User: The binder covers a hydrophobic helix face, edged with charged residues, and the neighbouring loops of a bacterial response regulatory domain-containing protein. What suits this surface?

Target: MSRILVVEDNEGNLELIRVVLEMAGYEVIGASSADVGLLAARKAHPDLILMDMHLPGMDGYEATRIIKGDKELKHIPVIAVTAVTDRTDEERVRACGCEGFIAKPVDTRSLAAQIAEFLKLGGVEPS

Starting minibinder: MSELELYIILIMRLYARYKSAGNGKQDEIKEELFELLERFQRPLFREERGEERERREERRRRRQ

Structure prediction before any mutation:
């Protein structure tokens, strides 16, 4: 069972993502801030991180840079979740080390399939 | 109780039924859940955009 860390400060959005992913058979760990998310990543060893990029306090870009600079965490794919998808945002997402992004509002019916594709980047294969 | 809080309660109650149902019933409940989630998502996204705007305006005021 693949373990997904979801870093999201909005309770409603976190619960939406959790229900969708749990119905698809994923284990979901929620974190309401980047600081809590970094701690959870170190404790739980998730297979993938969904990172809301626009968090209060430490934002998702800073959190991602910390993850990618940490030899124990840098292997974990980080997927940006963001409402803004212009060319500047895509460049910033790539520059901080994200392996991909998902635009808000998330497509609830396709989210689990998107996660399955991103998990292949982390070397997690079904067989 | 706000509309968003009500949606969360409805989703969690329906999700509890999903988890306890047999396979045939799970498929029916799963579709009901997706329909409810899709309805919830639009007002949730609008609320997030409003909160982001307010945070940007507050930061701008503090810089005056």
């Amino acid at each position: 069972m693949s373990r997904i860390l979801v870093v999201e400060d909005n309770e409603g959005n976190l619960e939406l993502i959790r229900v969708v992913l749990e119905m698809a058979g994923y284990e979901v760990i929620g974190a309401s801030s980047a600081d809590v998310g970094l701690l959870a990543a170190r404790k739980a060893h998730p297979d993938l991180i969904l990172m809301d990029m626009h968090l209060p306090g430490m934002d998702g870009y800073e959190a991602t840079r910390i993850i990618k600079g940490d030899k124990e965490l840098k292997h974990i794919p980080v997927i940006a979740v963001t409402a803004v998808t212009d060319r500047t945002d895509e460049e910033r997402v790539r520059a901080c080390g994200c392996e991909g992004f998902i635009a808000k509002p998330v497509d609830t019916r396709s989210l689990a399939a998107q996660i399955a594709e991103f998990l292949k980047l982390g070397g997690v294969e079904p067989s | 109780m706000s509309e968003l809080e009500l949606y969360i309660i409805l989703i969690m109650r329906l999700y509890a039924r999903y988890k306890s149902a047999g396979n045939g019933k799970q498929d029916e409940i799963k579709e009901e859940l997706f329909e409810l989630l899709e309805r919830f998502q639009r007002p949730l996204f609008r609320e997030e955009r409003g909160e982001e705007r307010e945070r940007r305006e507050e930061r701008r005021r503090r810089r005056q």

Reply: Structures and outcomes here are computed, so every change in binding is a prediction rather than a measurement. The target's helix presents Gly12, Leu16, Val19 and Met23, with Glu15 and Glu22 alongside, and an adjacent loop carries Pro105, Val106, Thr108 and Arg109. The 64-residue binder meets them with two helices, mainly its second.

User: What comes of mutating the binder to put leucine in place of Tyr15, phenylalanine in place of Tyr18, alanine in place of Leu37 and methionine in place of Phe45?

Reply: Predicted affinity falls sharply. Leucine cannot keep tyrosine's hydrogen bond to target Glu22, and methionine retains target Pro105 but not Ala83 or Lys104. The binder shifts, drawing its Phe34 off target Val20 and Met23. No single mutation can be blamed.

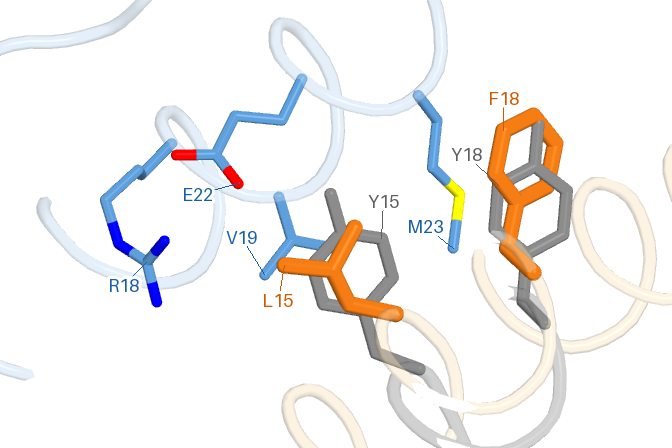
Leucine in place of Tyr15 and phenylalanine in place of Tyr18, old side chains gray and new orange, with target Val19, Glu22 and Met23 in blue. Dashes in these pictures mark polar contacts in a single prediction; a bond that most other predictions lack is treated as absent in the text.

User: What about arginine in place of Tyr15, tyrosine in place of Phe34, proline in place of Glu48 and tyrosine in place of Arg49?

Reply: A large predicted loss, with no reliable placement of the binder. Arginine brings charge beside target Val19 and Met23, while proline removes a salt bridge to target Lys104 and may distort the binder's helix. Either could contribute.

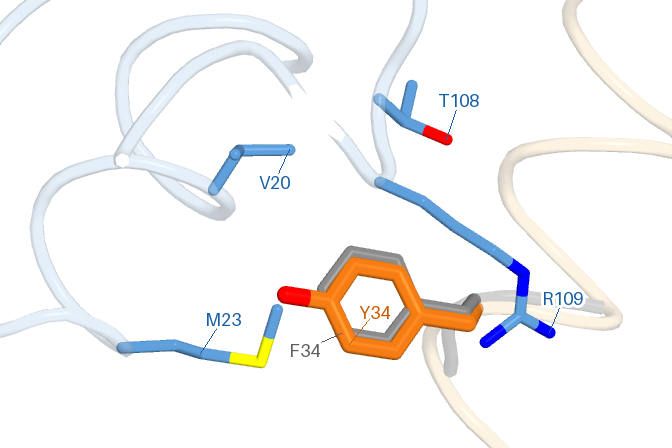
Tyrosine in place of Phe34, with target Val20, Met23, Thr108 and Arg109.

User: And leucine in place of Tyr15 with isoleucine in place of Leu33?

Reply: This is expected to hurt. Isoleucine still meets target Met23, but leucine gives up target Val19 and the hydrogen bond to Glu22, which may explain the cost.

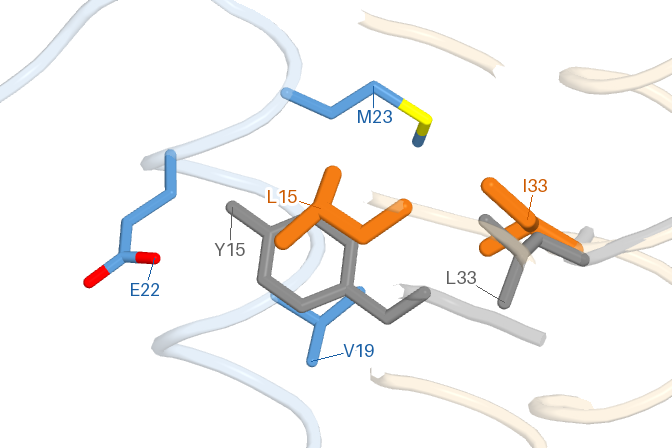
Leucine in place of Tyr15 and isoleucine in place of Leu33, with target Val19, Glu22 and Met23.

User: How about histidine in place of Tyr18, glutamate in place of Phe34, alanine in place of Leu37 and tyrosine in place of Phe45?

Reply: Predicted affinity falls. The binder's Phe34 ring spans target Val20, Met23, Thr108 and Arg109, whereas glutamate reaches only Arg109, and the binder shifts. A charged group probably covers that largely hydrophobic patch poorly.

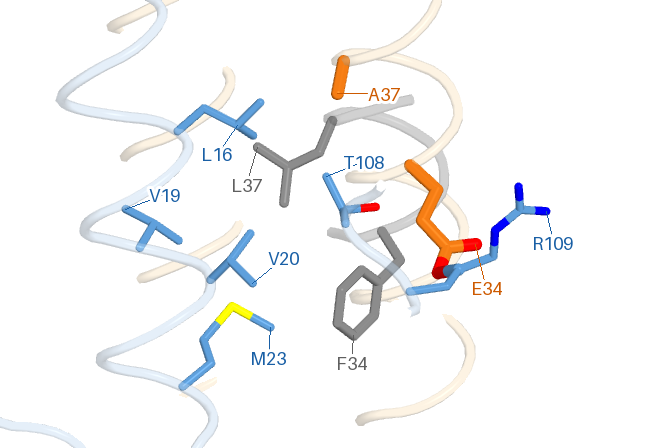
Glutamate in place of Phe34 and alanine in place of Leu37, with target Leu16, Met23 and Arg109.

User: Suppose leucine in place of Tyr15 joins phenylalanine in place of Tyr18 and isoleucine in place of Leu33?

Reply: By the model, that is less likely to bind than the start, still the running best. Binder Lys19 gains a salt bridge to target Glu22, but position 15 loses its hydrogen bond there and its contact with target Met23, possibly a poor trade.

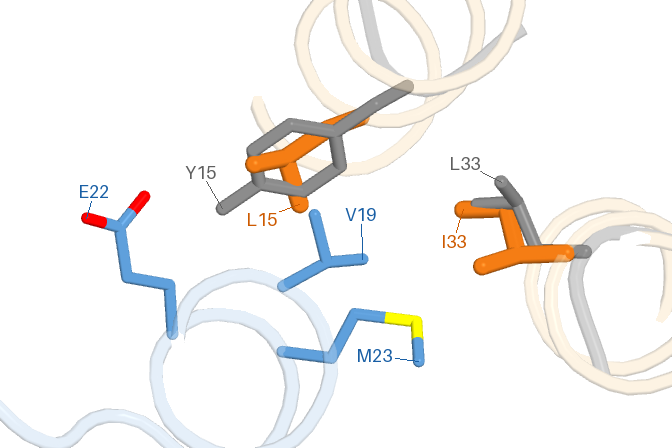
Leucine in place of Tyr15 and isoleucine in place of Leu33, beside target Val19, Glu22 and Met23.

User: What about phenylalanine in place of Tyr18, isoleucine in place of Leu33 and tryptophan in place of Pro43?

Reply: Predicted affinity rises, making this the running best. Phenylalanine and isoleucine keep target Met23 covered. Tryptophan makes no lasting target contact, though replacing proline may steady the second helix. Binder Ile8 also gains target Glu11, and binder Glu48 no longer sits near the like charges of target Glu8 and Asp52. The step isolates none of these effects.

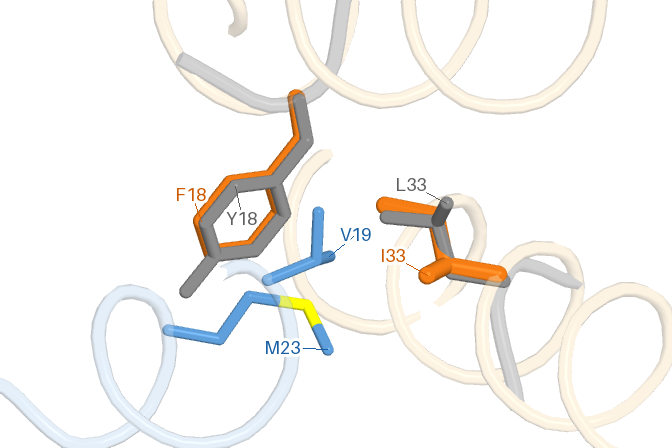
Isoleucine in place of Leu33 and phenylalanine in place of Tyr18, with target Val19 and Met23.

User: From there, serine in place of Phe18 and leucine in place of Gln41?

Reply: The pair is predicted to diminish binding greatly, leaving no dependable pose. Serine offers target Met23 little hydrophobic surface, and leucine's side chain cannot reproduce glutamine's hydrogen bond to the backbone of target Val106. Both plausibly matter.

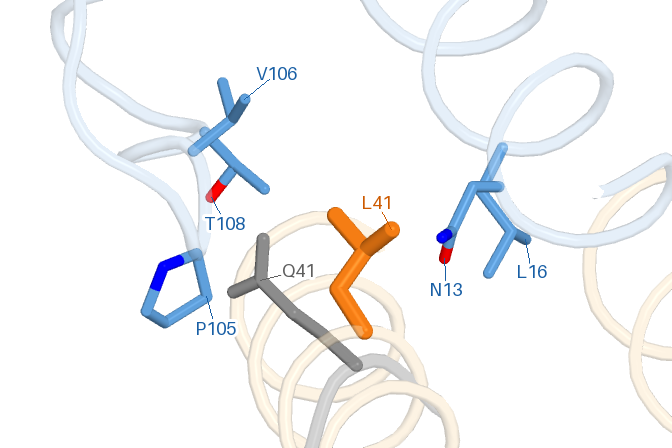
Leucine in place of Gln41, with target Leu16, Pro105 and Val106.

User: And leucine in place of Phe34 with tryptophan in place of Leu44?

Reply: Predicted affinity falls steeply, and the binder's position becomes uncertain. Its Leu44 lies against target Gly12 and Asn13, where tryptophan may be too bulky. Leucine may also underfill the ring's space between target Met23 and Arg109.

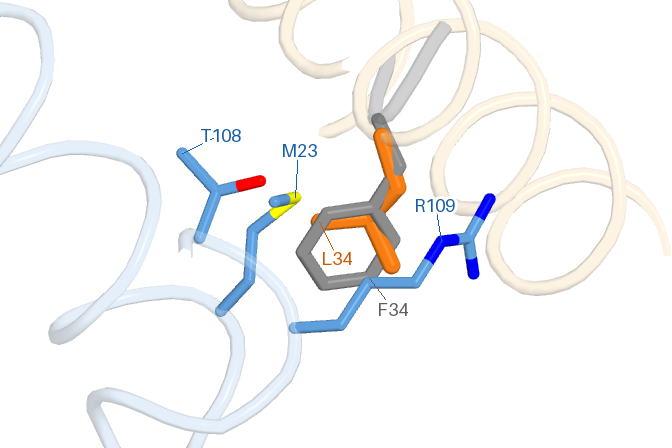
Leucine in place of Phe34, with target Met23, Thr108 and Arg109.

User: What follows from tyrosine in place of Ile11 and proline in place of Glu31?

Reply: They are expected to hurt badly, and no credible complex emerges. Proline removes a salt bridge to target Arg109 and could kink the second helix. Tyrosine might crowd the spot where isoleucine just grazes target Val19.

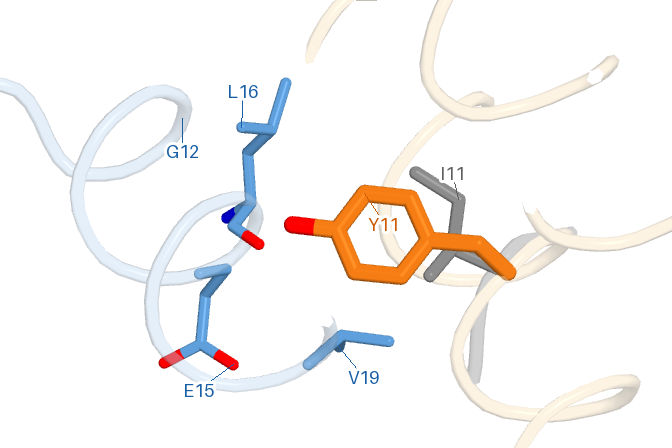
Tyrosine in place of Ile11, with target Glu15, Leu16 and Val19.

User: How about asparagine in place of Met12 and methionine in place of Phe45?

Reply: A predicted gain, and both carry forward. Where binder Met12 only brushes target Glu15, asparagine's amide forms a hydrogen bond. The new, flexible methionine reaches target Pro105, whereas the phenylalanine it replaces has no stable contact by now. Together these seem to outweigh the lost hydrogen bond between binder Tyr15 and target Glu22.

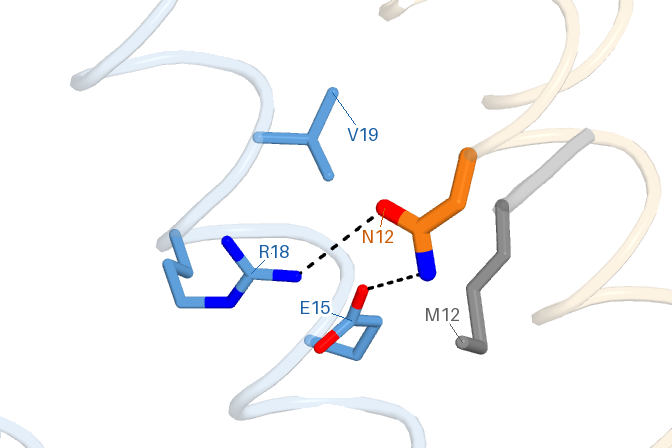
Asparagine in place of Met12, with target Glu15, Arg18 and Val19.

User: And asparagine in place of Leu4 with phenylalanine in place of Ile8?

Reply: This step is predicted to diminish binding. Position 4 stays at the fringe, and phenylalanine keeps target Glu11 and Glu15 while adding Gly12. The contacts do not explain the loss.

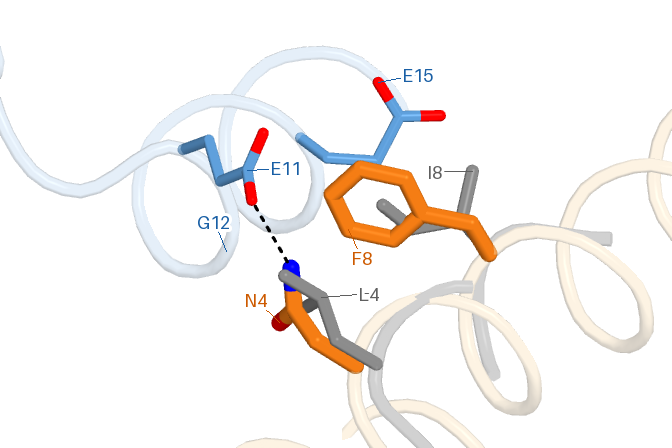
Phenylalanine in place of Ile8 and asparagine in place of Leu4, with target Glu11, Gly12 and Glu15.

User: What about tryptophan in place of Ile8 and methionine in place of Phe34?

Reply: The model makes this far less likely to bind. Methionine keeps the ring's partners, but tryptophan loses target Glu11. Binder Asn12 loses its hydrogen bond to target Glu15, and binder Gln41 leaves target Pro105. Bulk at position 8 may disturb the fit.

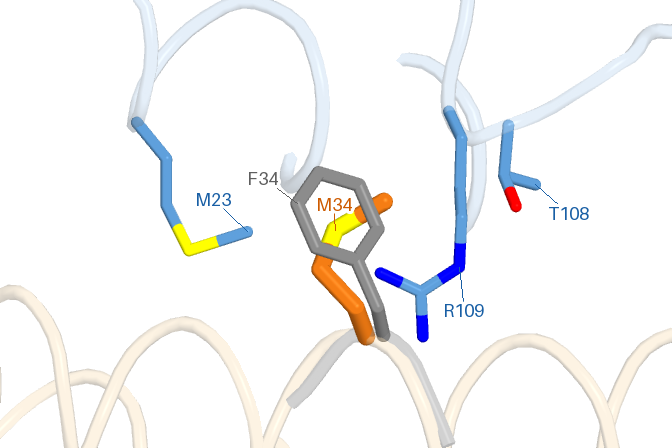
Methionine in place of Phe34, with target Met23, Thr108 and Arg109.

User: And arginine in place of Lys19 with alanine in place of Ser20?

Reply: Predicted affinity is essentially unchanged, so the running best stands. Neither position engages the target consistently, before or after.

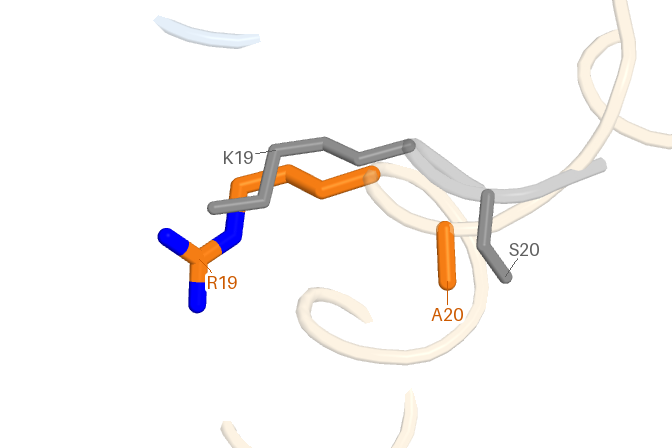
Arginine in place of Lys19 and alanine in place of Ser20, with no target residue near enough to draw.

User: What of leucine in place of Phe18, histidine in place of Glu35, valine in place of Gln41 and tyrosine in place of Leu44?

Reply: A large predicted loss, without a trustworthy pose. Valine forfeits the hydrogen bond to target Val106, and tyrosine may crowd target Gly12 and Asn13. This echoes earlier steps at positions 41 and 44, though neither is mutated alone.

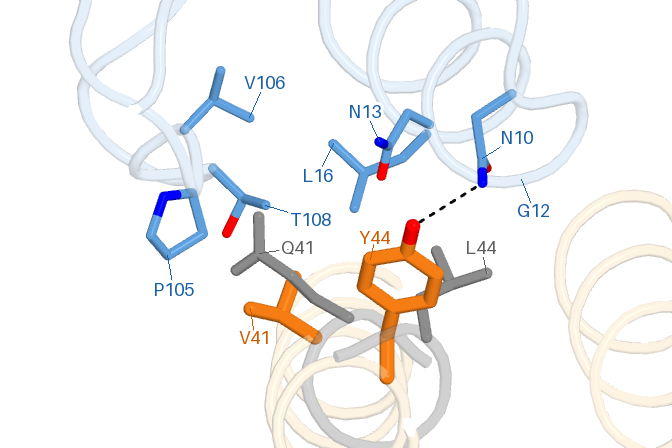
Valine in place of Gln41 and tyrosine in place of Leu44, with target Gly12, Asn13 and Val106.

User: How about leucine in place of Tyr15, arginine in place of Lys19, glutamine in place of Lys30 and alanine in place of Leu37?

Reply: These are predicted to boost binding, and all join the running best. Leucine adds target Val19 while keeping Glu22 and Met23, and arginine now forms a salt bridge with Glu22. Glutamine settles against target Met23, which lysine only skims, and position 37 trades target Leu16 for Thr108.

Leucine at 15 appears in earlier predicted losses, so context seems to matter. Here tyrosine's hydrogen bond is already gone, and removing its ring may give arginine access to target Glu22.

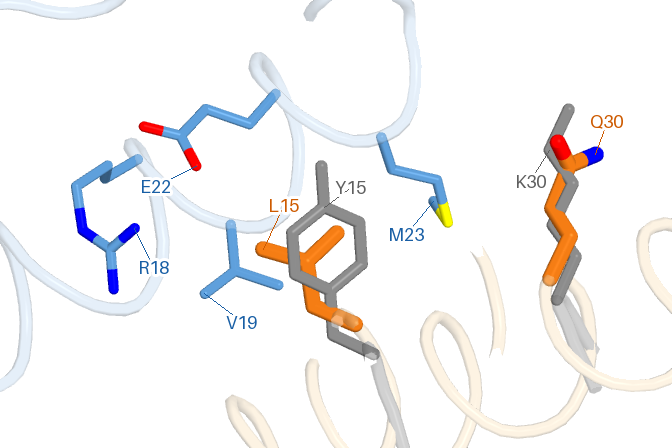
Leucine in place of Tyr15 and glutamine in place of Lys30, with target Val19, Glu22 and Met23.

User: And phenylalanine in place of Ile11 with methionine in place of Ile33?

Reply: Predicted affinity falls a long way. Methionine keeps target Met23, and phenylalanine reaches it as well as Val19. However, binder Asn12 loses its hydrogen bonds to target Glu15 and Arg18, and binder Ile8 leaves target Glu11. The larger ring may wedge the first helix away.

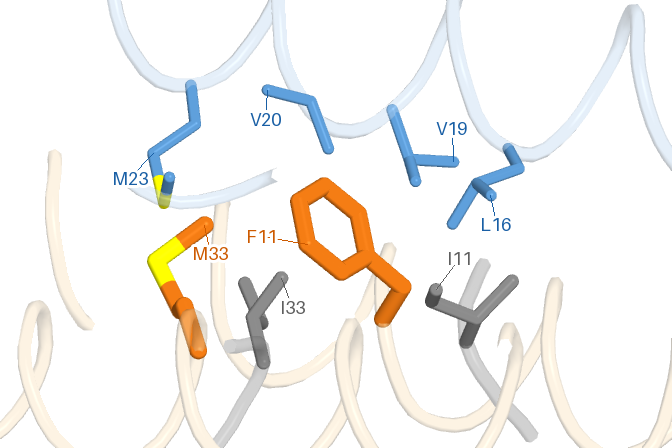
Phenylalanine in place of Ile11 and methionine in place of Ile33, with target Val19 and Met23.

User: Which design is best overall, and what does this target want?

Reply: The design from the fifteenth step, which includes the mutations of the sixth and tenth. By the model it is far more likely to bind than the start, and its interface is confidently predicted.

Its sequence: MSELELYIILINRLLARFRSAGNGKQDEIQEEIFELAERFQRWLMREERGEERERREERRRRRQ

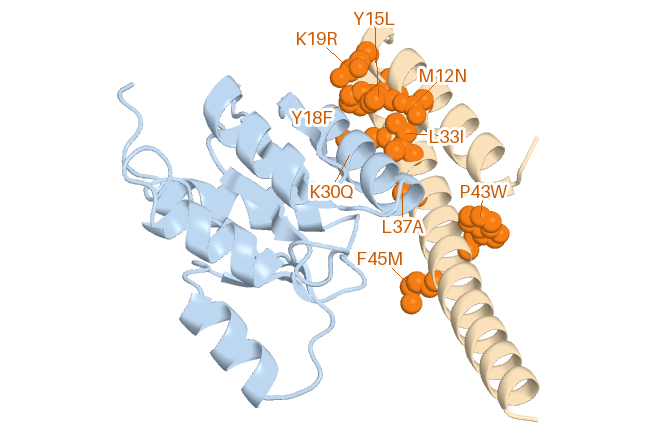
The whole final complex, target pale blue and binder pale orange, with side chains that differ from the start as orange spheres.

The predictions favor hydrophobic cover for target Val19 and Met23, supplied by binder Ile11, Leu15, Phe18 and Ile33, with the Phe34 ring extending to target Thr108 and Arg109. Binder Phe40 and Leu44 cover the area around target Gly12, and binder Met45 meets target Pro105.

Around that core they favor matched polar partners: the binder's Asn12 amide for target Glu15 and Arg18, its positive Arg19 for target Glu22, its acidic Glu31 and Glu38 for target Arg109, and its Gln41 amide for the backbone of target Val106.

Because the mutations come in groups, what to avoid is an inference. The predictions lean against prolines in the second helix, aromatic bulk at binder positions 8, 11 and 44, and replacing the binder's Phe34 or Gln41.